Engineer: An arginine on a loop stands out at this site, beside a largely nonpolar patch. The target is UPF0102 protein F2833_01725, from Actinomycetota: MQRKNKQQLGAFGEELVAEYLINESAEIIERNWRIREGEIDIVALQPTGTFAFVEVKTRSSLSFGHPFEAINRVKAQRMQRLALGWLATHGCLGCEYQIDVAAVLVAIDGSHTIEYRANLL

The starting design is a minibinder of 68 residues: MGYGPDHPFVRRFRELVPRLPPEIQRSLHEAAEGAGNNPRAWQKLLIAFEVAVEVREERAERAERRRR

A model of the two together, with the target as the first chain:
């Protein structure tokens, strides 16, 4: 059951970020694209025509104020490799893209905050 | 136009392209032509092809495992 709770929290955080992106006028193209090398949590198409490849990190806090951290550069570089592969397999070679991260903190009362950082590379 | 056939970028391209689906071959060659003599464009292109080959091979392995 502990594994189920972590999966539920992660899925909840991804839904919150997807809704955030839609509210910013992006279109959700794909979710949870996985290969052996890794995964992309969300692929979104911004109204500008740029693809955003988004990593979602979701944390819960039993006390308010727990910190969370942005993705490091090594992970961002791996995401760039995955993004280029996704673009190639979807006929979008040469399309504009960026690597984004969203940090979601879900509080005990069910409220949340999203810190969204665009264009990490 | 672009790098010659012995350039490392062109050699690597020639190794990878046959391992990708035939329906995207035109777009692969168009992308290589667009990269021209731009080493940054070639580096990104070859990364994209390498990952696309991995995607294709993993999907084939997954399909094989499900049949077993």
């Amino acid at each position: 059951m502990q594994r189920k709770n972590k999966q539920q929290l992660g899925a909840f955080g991804e839904e919150l970020v997807a809704e955030y992106l839609i509210n910013e006028s992006a279109e959700i193209i794909e979710r949870n694209w996985r290969i052996r090398e890794g995964e992309i949590d969300i692929v979104a198409l911004q109204p500008t025509g740029t693809f955003a490849f988004v990593e979602v990190k979701t944390r819960s806090s039993l006390s308010f104020g727990h910190p969370f951290e942005a993705i490091n550069r090594v992970k961002a570089q791996r995401m760039q490799r995955l993004a280029l592969g996704w673009l190639a397999t979807h006929g979008c070679l040469g399309c504009e893209y960026q690597i984004d991260v969203a940090a979601v903190l879900v509080a005990i009362d069910g409220s949340h905050t999203i810190e969204y950082r665009a264009n990490l590379l | 136009m672009g790098y010659g056939p012995d350039h490392p970028f062109v050699r690597r391209f020639r190794e990878l392209v046959p391992r990708l689906p035939p329906e995207i071959q035109r777009s692969l060659h168009e992308a290589a032509e667009g990269a021209g003599n731009n080493p940054r464009a070639w580096q990104k292109l070859l990364i994209a092809f390498e990952v696309a080959v991995e995607v294709r091979e993993e999907r084939a392995e997954r399909a094989e495992r499900r049949r077993r």

How do they fit together?

Analyst: Every structure and binding outcome here is computed, and none is measured. That arginine is the target's Arg36, which faces glutamates on the binder's third helix. The same helix lies across Trp33 and Ile35 on a target strand, and the target helix carrying Arg81, Leu84, Gly85 and Thr89. The binder's second helix reaches another target loop at Leu93.

Engineer: With the starting design as the parent sequence, what does I47M/E54L do?

Analyst: It is predicted to bind worse. In the parent's third helix, Ile47 rests against the target's Arg81 and Leu84, and Glu54 forms a salt bridge with Arg36. Methionine is more flexible and leucine has no charge, but the mutant has no reliable placement, and either mutation could be responsible.

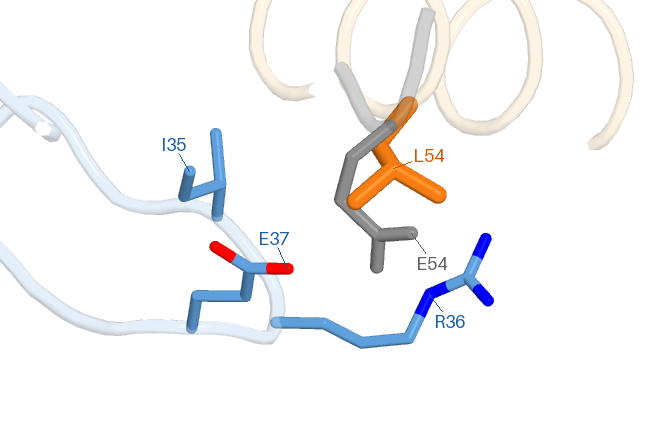
E54L beside target Ile35, Arg36 and Glu37, with the old side chain gray, the new one orange and the target's residues blue. Only one of the repeated predictions is pictured each time, with dashes for its possible hydrogen bonds; a bond that most other predictions lack is treated as absent in the text.

Engineer: What about E58K/E61G?

Analyst: That scores below the parent sequence. The binder's Glu58 lies against the target's Ile35 and Arg36 and hydrogen-bonds to the Arg36 backbone, while Glu61 pairs with that arginine's charge. Removing both acids and adding a positive charge plausibly suits this loop poorly, though the mutant's position is uncertain.

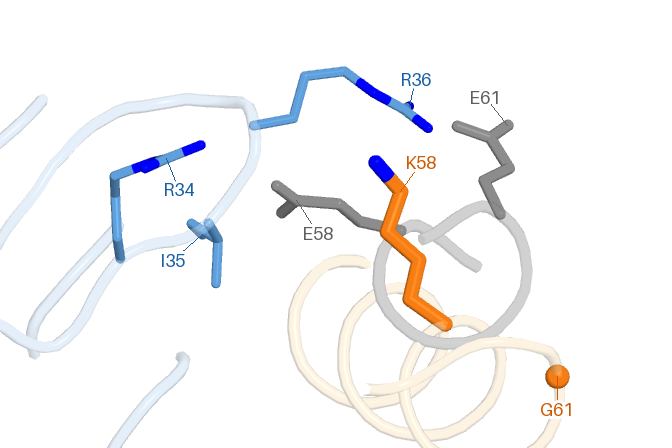
E58K/E61G with target Arg34, Ile35 and Arg36.

Engineer: And E58L/E61M, at the same positions?

Analyst: This mutant is also less likely to bind, by the model, and finds no dependable pose. Leucine and methionine can supply nonpolar packing, but neither can replace a carboxylate's polar interactions with the target's Arg36. That suggests greasy surface alone is insufficient here.

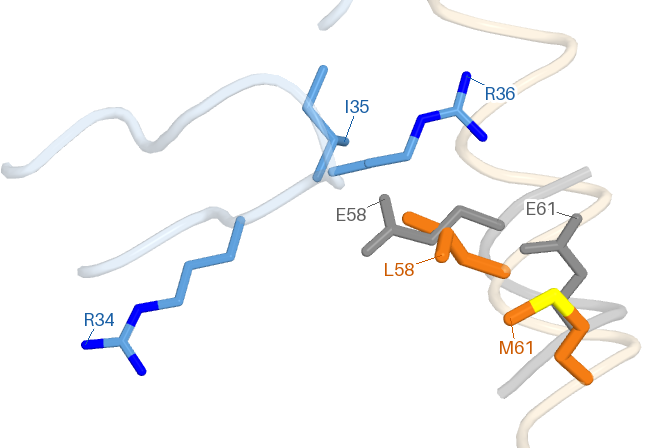
E58L/E61M near target Arg34, Ile35 and Arg36.

Engineer: How does A48I fare?

Analyst: It is predicted to be harmful. Ala48, on the binder's third helix, sits against the target's Leu84. A branched isoleucine may be too large where the helices meet, though without a settled pose for the mutant, crowding remains an inference.

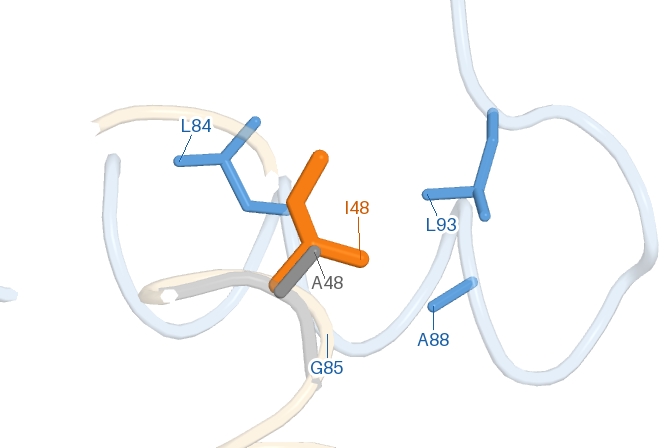
A48I laid onto the parent's pose, with target Leu84, Gly85, Ala88 and Leu93.

Engineer: What happens with E54R/R56F?

Analyst: It scores far above the parent sequence and takes its place. Binder position 54 trades its salt bridge with the target's Arg36 for one with Glu37, despite coming near the positive Arg81. At binder position 56, arginine has no consistent contact, whereas phenylalanine leans on the target's Thr89. Either change could help, and their contributions cannot be separated here.

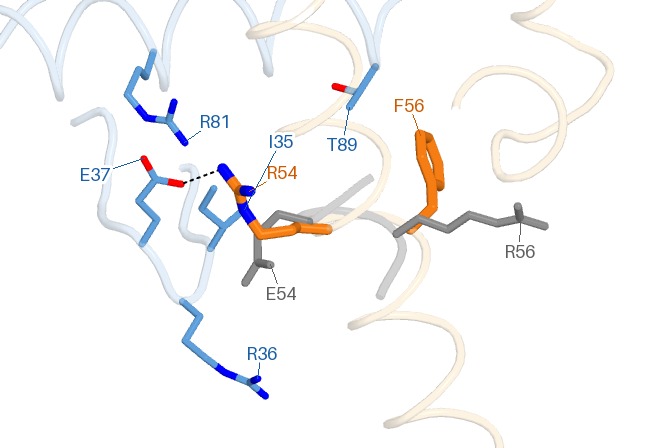
E54R/R56F among target Ile35, Arg36, Glu37, Arg81 and Thr89.

Engineer: On that background, what does S27N do?

Analyst: The mutant is predicted to bind far better, and becomes the parent sequence. Ser27, on the binder's second helix, only touches the target's Gly91. Asparagine hydrogen-bonds to the backbone of Gly91, Cys92 and Leu93, and rests against Gly91 and Leu93. Its amide reaches farther and can both donate and accept hydrogen bonds, which probably suits this exposed backbone.

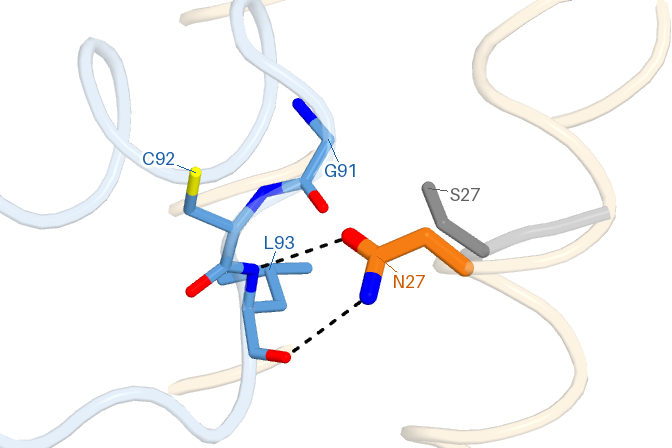
S27N beside target Gly91, Cys92 and Leu93.

Engineer: How about E61S?

Analyst: It is predicted to be harmless, scoring about the same, and the parent sequence keeps Glu61. Serine gives up the salt bridge with the target's Arg36 and makes no lasting contact instead. That bridge seems dispensable, perhaps because water competes for its charges.

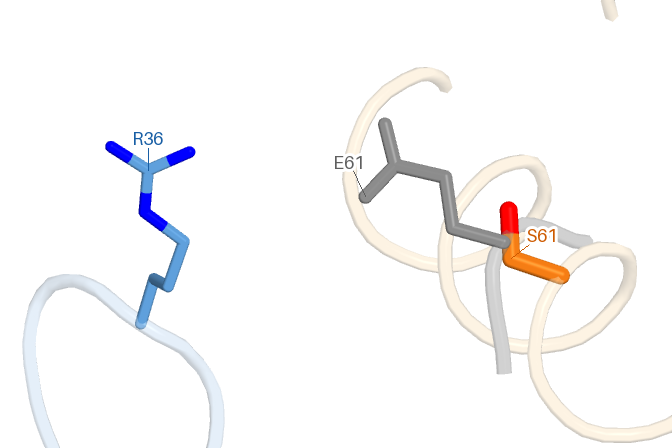
E61S with target Arg36.

Engineer: What is the result for A31V?

Analyst: It scores below the parent sequence. Both side chains touch the target's Leu93 from the second helix, but with valine the binder's Phe49 loses Leu93, and its Asn27 loses the hydrogen bond to Gly91. The extra bulk may nudge the loop away from those partners.

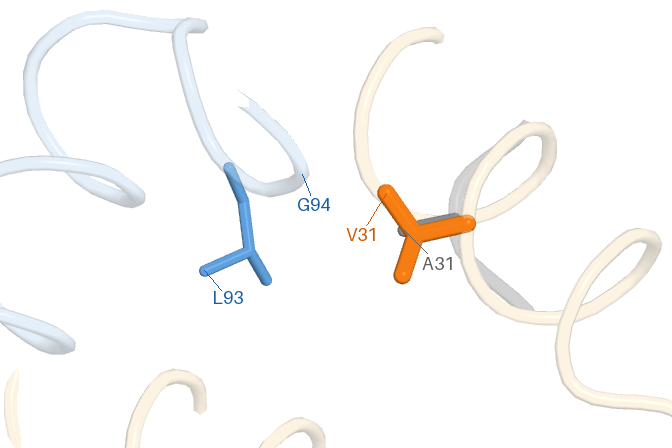
A31V next to target Leu93 and Gly94.

Engineer: And A52Q?

Analyst: Predicted binding is far worse. Ala52, on the binder's third helix, only grazes the target's Ala88 and Thr89; glutamine contacts both and hydrogen-bonds to the Ala88 backbone. The binder's Glu58 also gains contacts with Ile35 and Arg36. However, its Ile24 leaves Thr89 and its Asn27 lets go of Gly91. Accommodating glutamine may shift the binder at the second helix's expense.

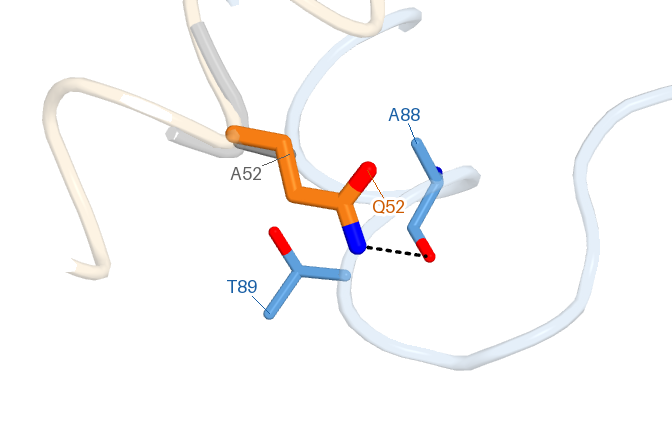
A52Q with target Ala88 and Thr89.

Engineer: Where does N27R/R54E land?

Analyst: Far below the parent sequence. The binder's Arg27 still touches the target's Gly91 but lacks asparagine's backbone hydrogen bonds, and Ala31 loses Leu93. Binder Glu54 hydrogen-bonds to the backbone of Arg36 and Glu37, yet now faces Glu37 with a like charge instead of a salt bridge. Both changes could hurt, and contacts gained by the binder's Phe49 and Glu58 apparently cannot compensate.

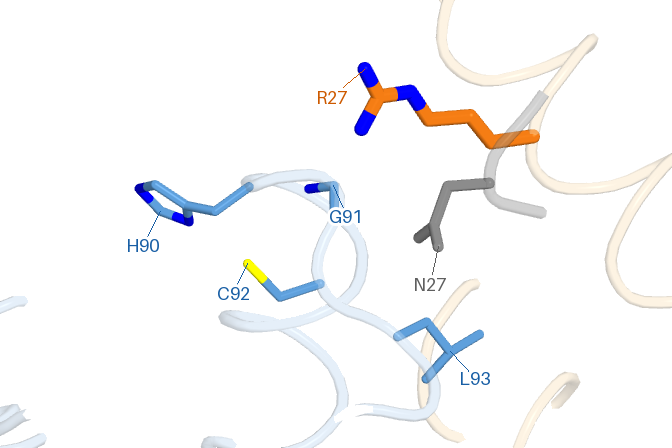
N27R from the double mutant, with target His90, Gly91, Cys92 and Leu93.

Engineer: What does F56H change?

Analyst: Predicted binding stays about level, so the parent sequence retains Phe56. Histidine replaces the phenyl ring's packing against the target's Thr89 with a hydrogen bond to its backbone. Packing elsewhere is both gained and lost, and the changes may simply balance.

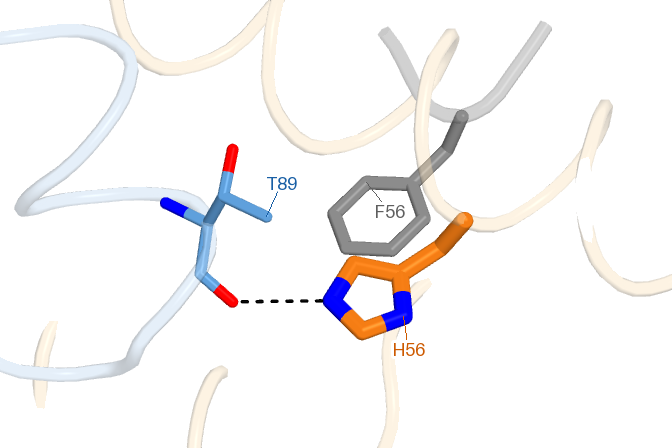
F56H beside target Thr89.

Engineer: How does K44W/V51R compare?

Analyst: By the model, it is far less likely to bind. In the parent's third helix, Lys44 lies along the target's Leu84 and Val51 covers Gly85. Glycine lets another helix come close, so a long, charged arginine may fit badly there, and tryptophan may crowd Leu84. No trustworthy pose emerges, and neither mutation is isolated.

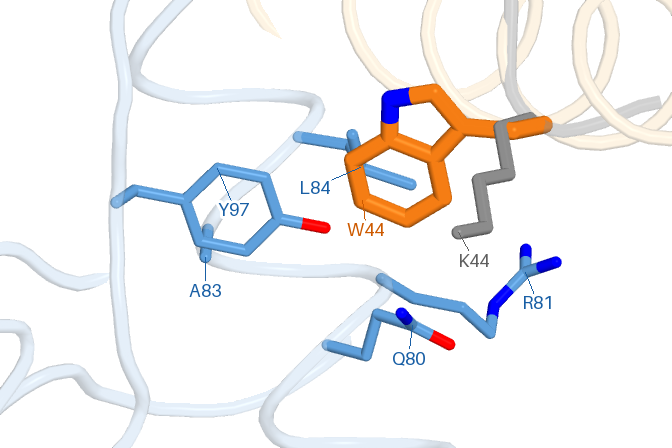
K44W laid onto the parent's pose, with target Gln80, Arg81, Ala83, Leu84 and Tyr97.

Engineer: What about F56K?

Analyst: It is predicted to be helpful, and joins the parent sequence. Lysine gives up the contact with the target's Thr89 without finding a stable partner, and the binder's Val55 also leaves Thr89. Meanwhile its Glu58 regains packing against Ile35 and the hydrogen bond to the Arg36 backbone. The benefit may be indirect, since lysine's own contacts do not explain it.

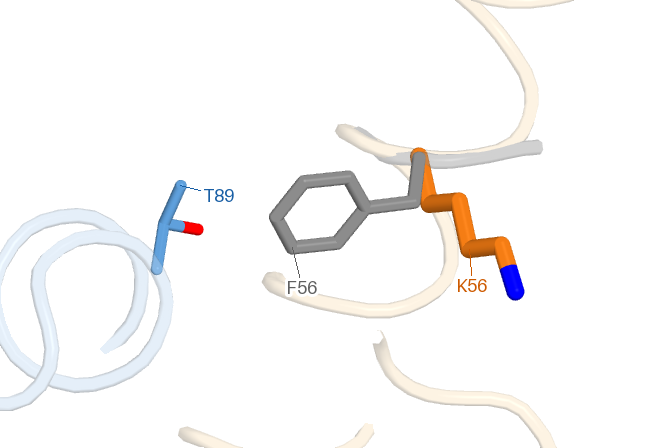
F56K near target Thr89.

Engineer: And L28M?

Analyst: That mutant is predicted to bind worse. Leu28, on the binder's second helix, just brushes the target's Leu93, and methionine holds no regular contact. Nearby, the binder's Ile24 loses Gly91, while its Asn27 loses the Gly91 hydrogen bond and the packing against Cys92. Leucine may help position its neighbours.

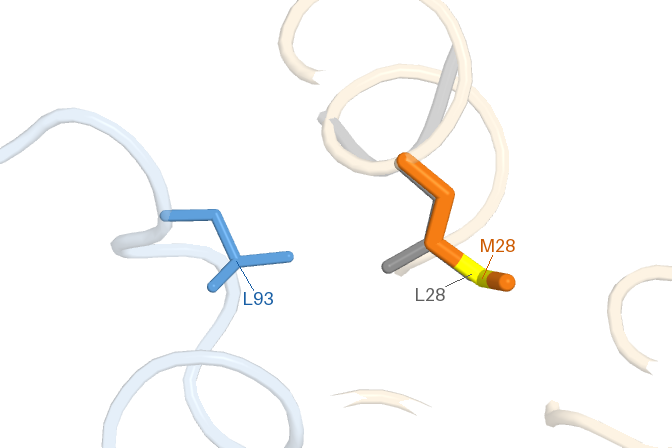
L28M with target Leu93.

Engineer: What comes of I47N?

Analyst: It scores below the parent sequence. Asparagine keeps touching the target's Arg81 and adds a hydrogen bond to it, and the binder's Glu50 gains a salt bridge there too. But isoleucine's contact with Leu84 disappears, as does binder Ile24's with Thr89. Covering the nonpolar leucine seems worth more than the added polar interactions.

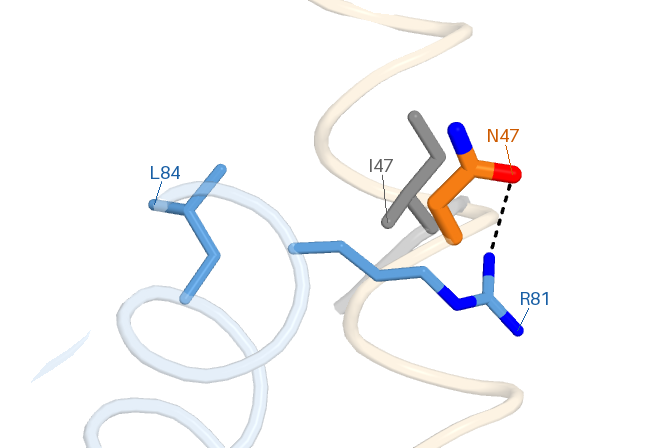
I47N beside target Arg81 and Leu84.

Engineer: How does E58V do?

Analyst: It is predicted to be very harmful, leaving the binder without a well-defined position. Glutamate lays its side chain against the target's Ile35 and Arg36 and hydrogen-bonds to the Arg36 backbone. Valine is shorter and has no polar tip, so it probably cannot do both jobs.

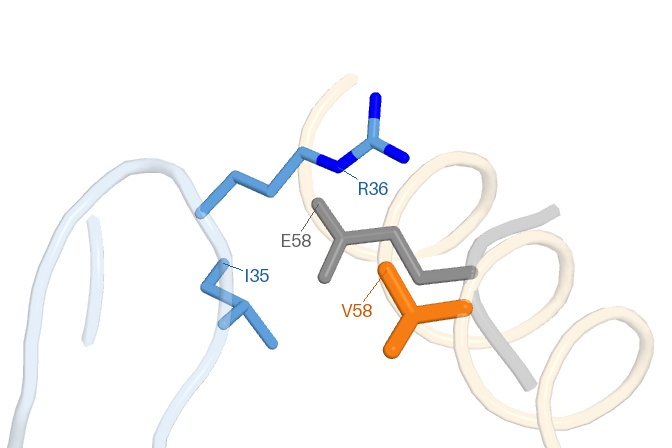
E58V with target Ile35 and Arg36.

Engineer: What is the effect of A31F/A48M?

Analyst: The mutant scores far below the parent sequence. These binder alanines meet the target's Leu93 and Leu84 respectively, and with both enlarged there is no convincing pose. Crowding would agree with A31V and A48I, though each mutation's share is unknown.

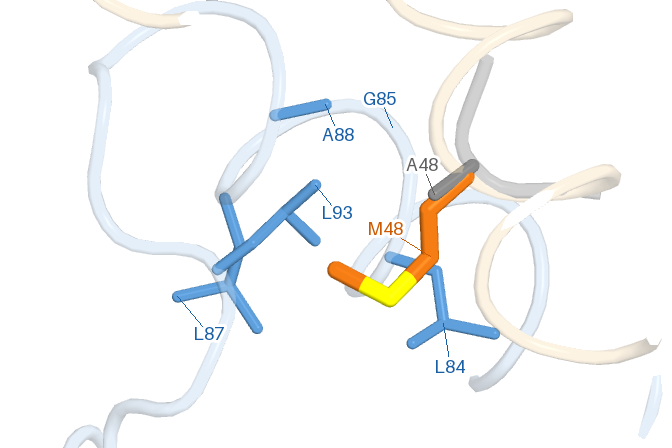
A48M laid onto the parent's pose, with target Leu84, Gly85, Leu87, Ala88 and Leu93.

Engineer: And N27R by itself?

Analyst: It is predicted to bind far worse. Arginine only skims the target's Gly91, losing the backbone hydrogen bonds to Gly91, Cys92 and Leu93. The binder's Ile24 also loses Thr89 and Gly91, although its Val55 regains Thr89. With serine and arginine both scoring well below asparagine, the loop seems to need the right reach and geometry as well as polarity.

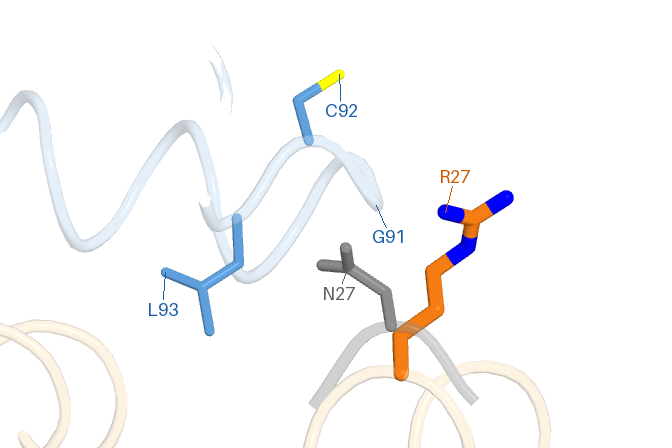
N27R next to target Gly91, Cys92 and Leu93.

Engineer: Which sequence ranks highest overall?

Analyst: The one carrying S27N/E54R/R56K relative to the start. It is predicted to bind far better than that design, with a confidently modelled interface: MGYGPDHPFVRRFRELVPRLPPEIQRNLHEAAEGAGNNPRAWQKLLIAFEVAVRVKEERAERAERRRR

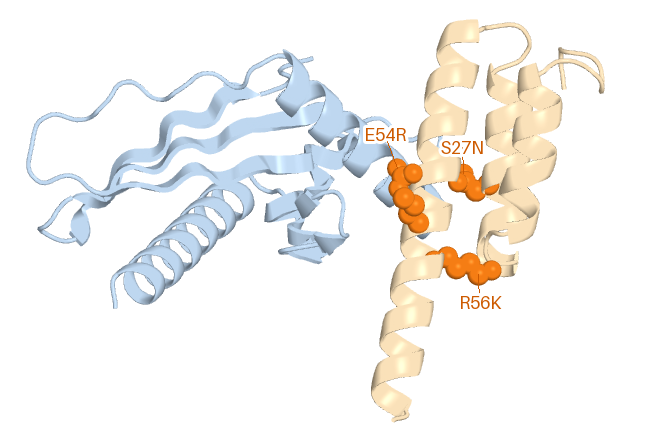
The whole final complex, with the target pale blue, the binder pale orange and the side chains that differ from the start as orange spheres.

Engineer: So what does this target want from a binder?

Analyst: The predictions favor hydrogen bonds to the backbone of both target loops: binder Asn27 against Gly91 through Leu93, and binder Glu58 against Arg36. They also favor the designs with Arg54 facing the target's Glu37, although that mutation never appears alone. At binder position 56, lysine is preferred to a ring despite having no regular partner, and position 61 tolerates serine.

Between the loops, they favor close nonpolar packing, with the binder's Ile47 and Ala48 on the target's Leu84, its Ala31 on Leu93, and its Leu28 kept alongside. Binder Lys44 and Val51 look worth retaining, on the evidence of a double mutant only. They disfavor extra bulk at binder positions 31, 48 and 52, losing the glutamate at 58, and new polar contacts that come at the cost of covering the target's Leu84 or holding its Gly91 loop.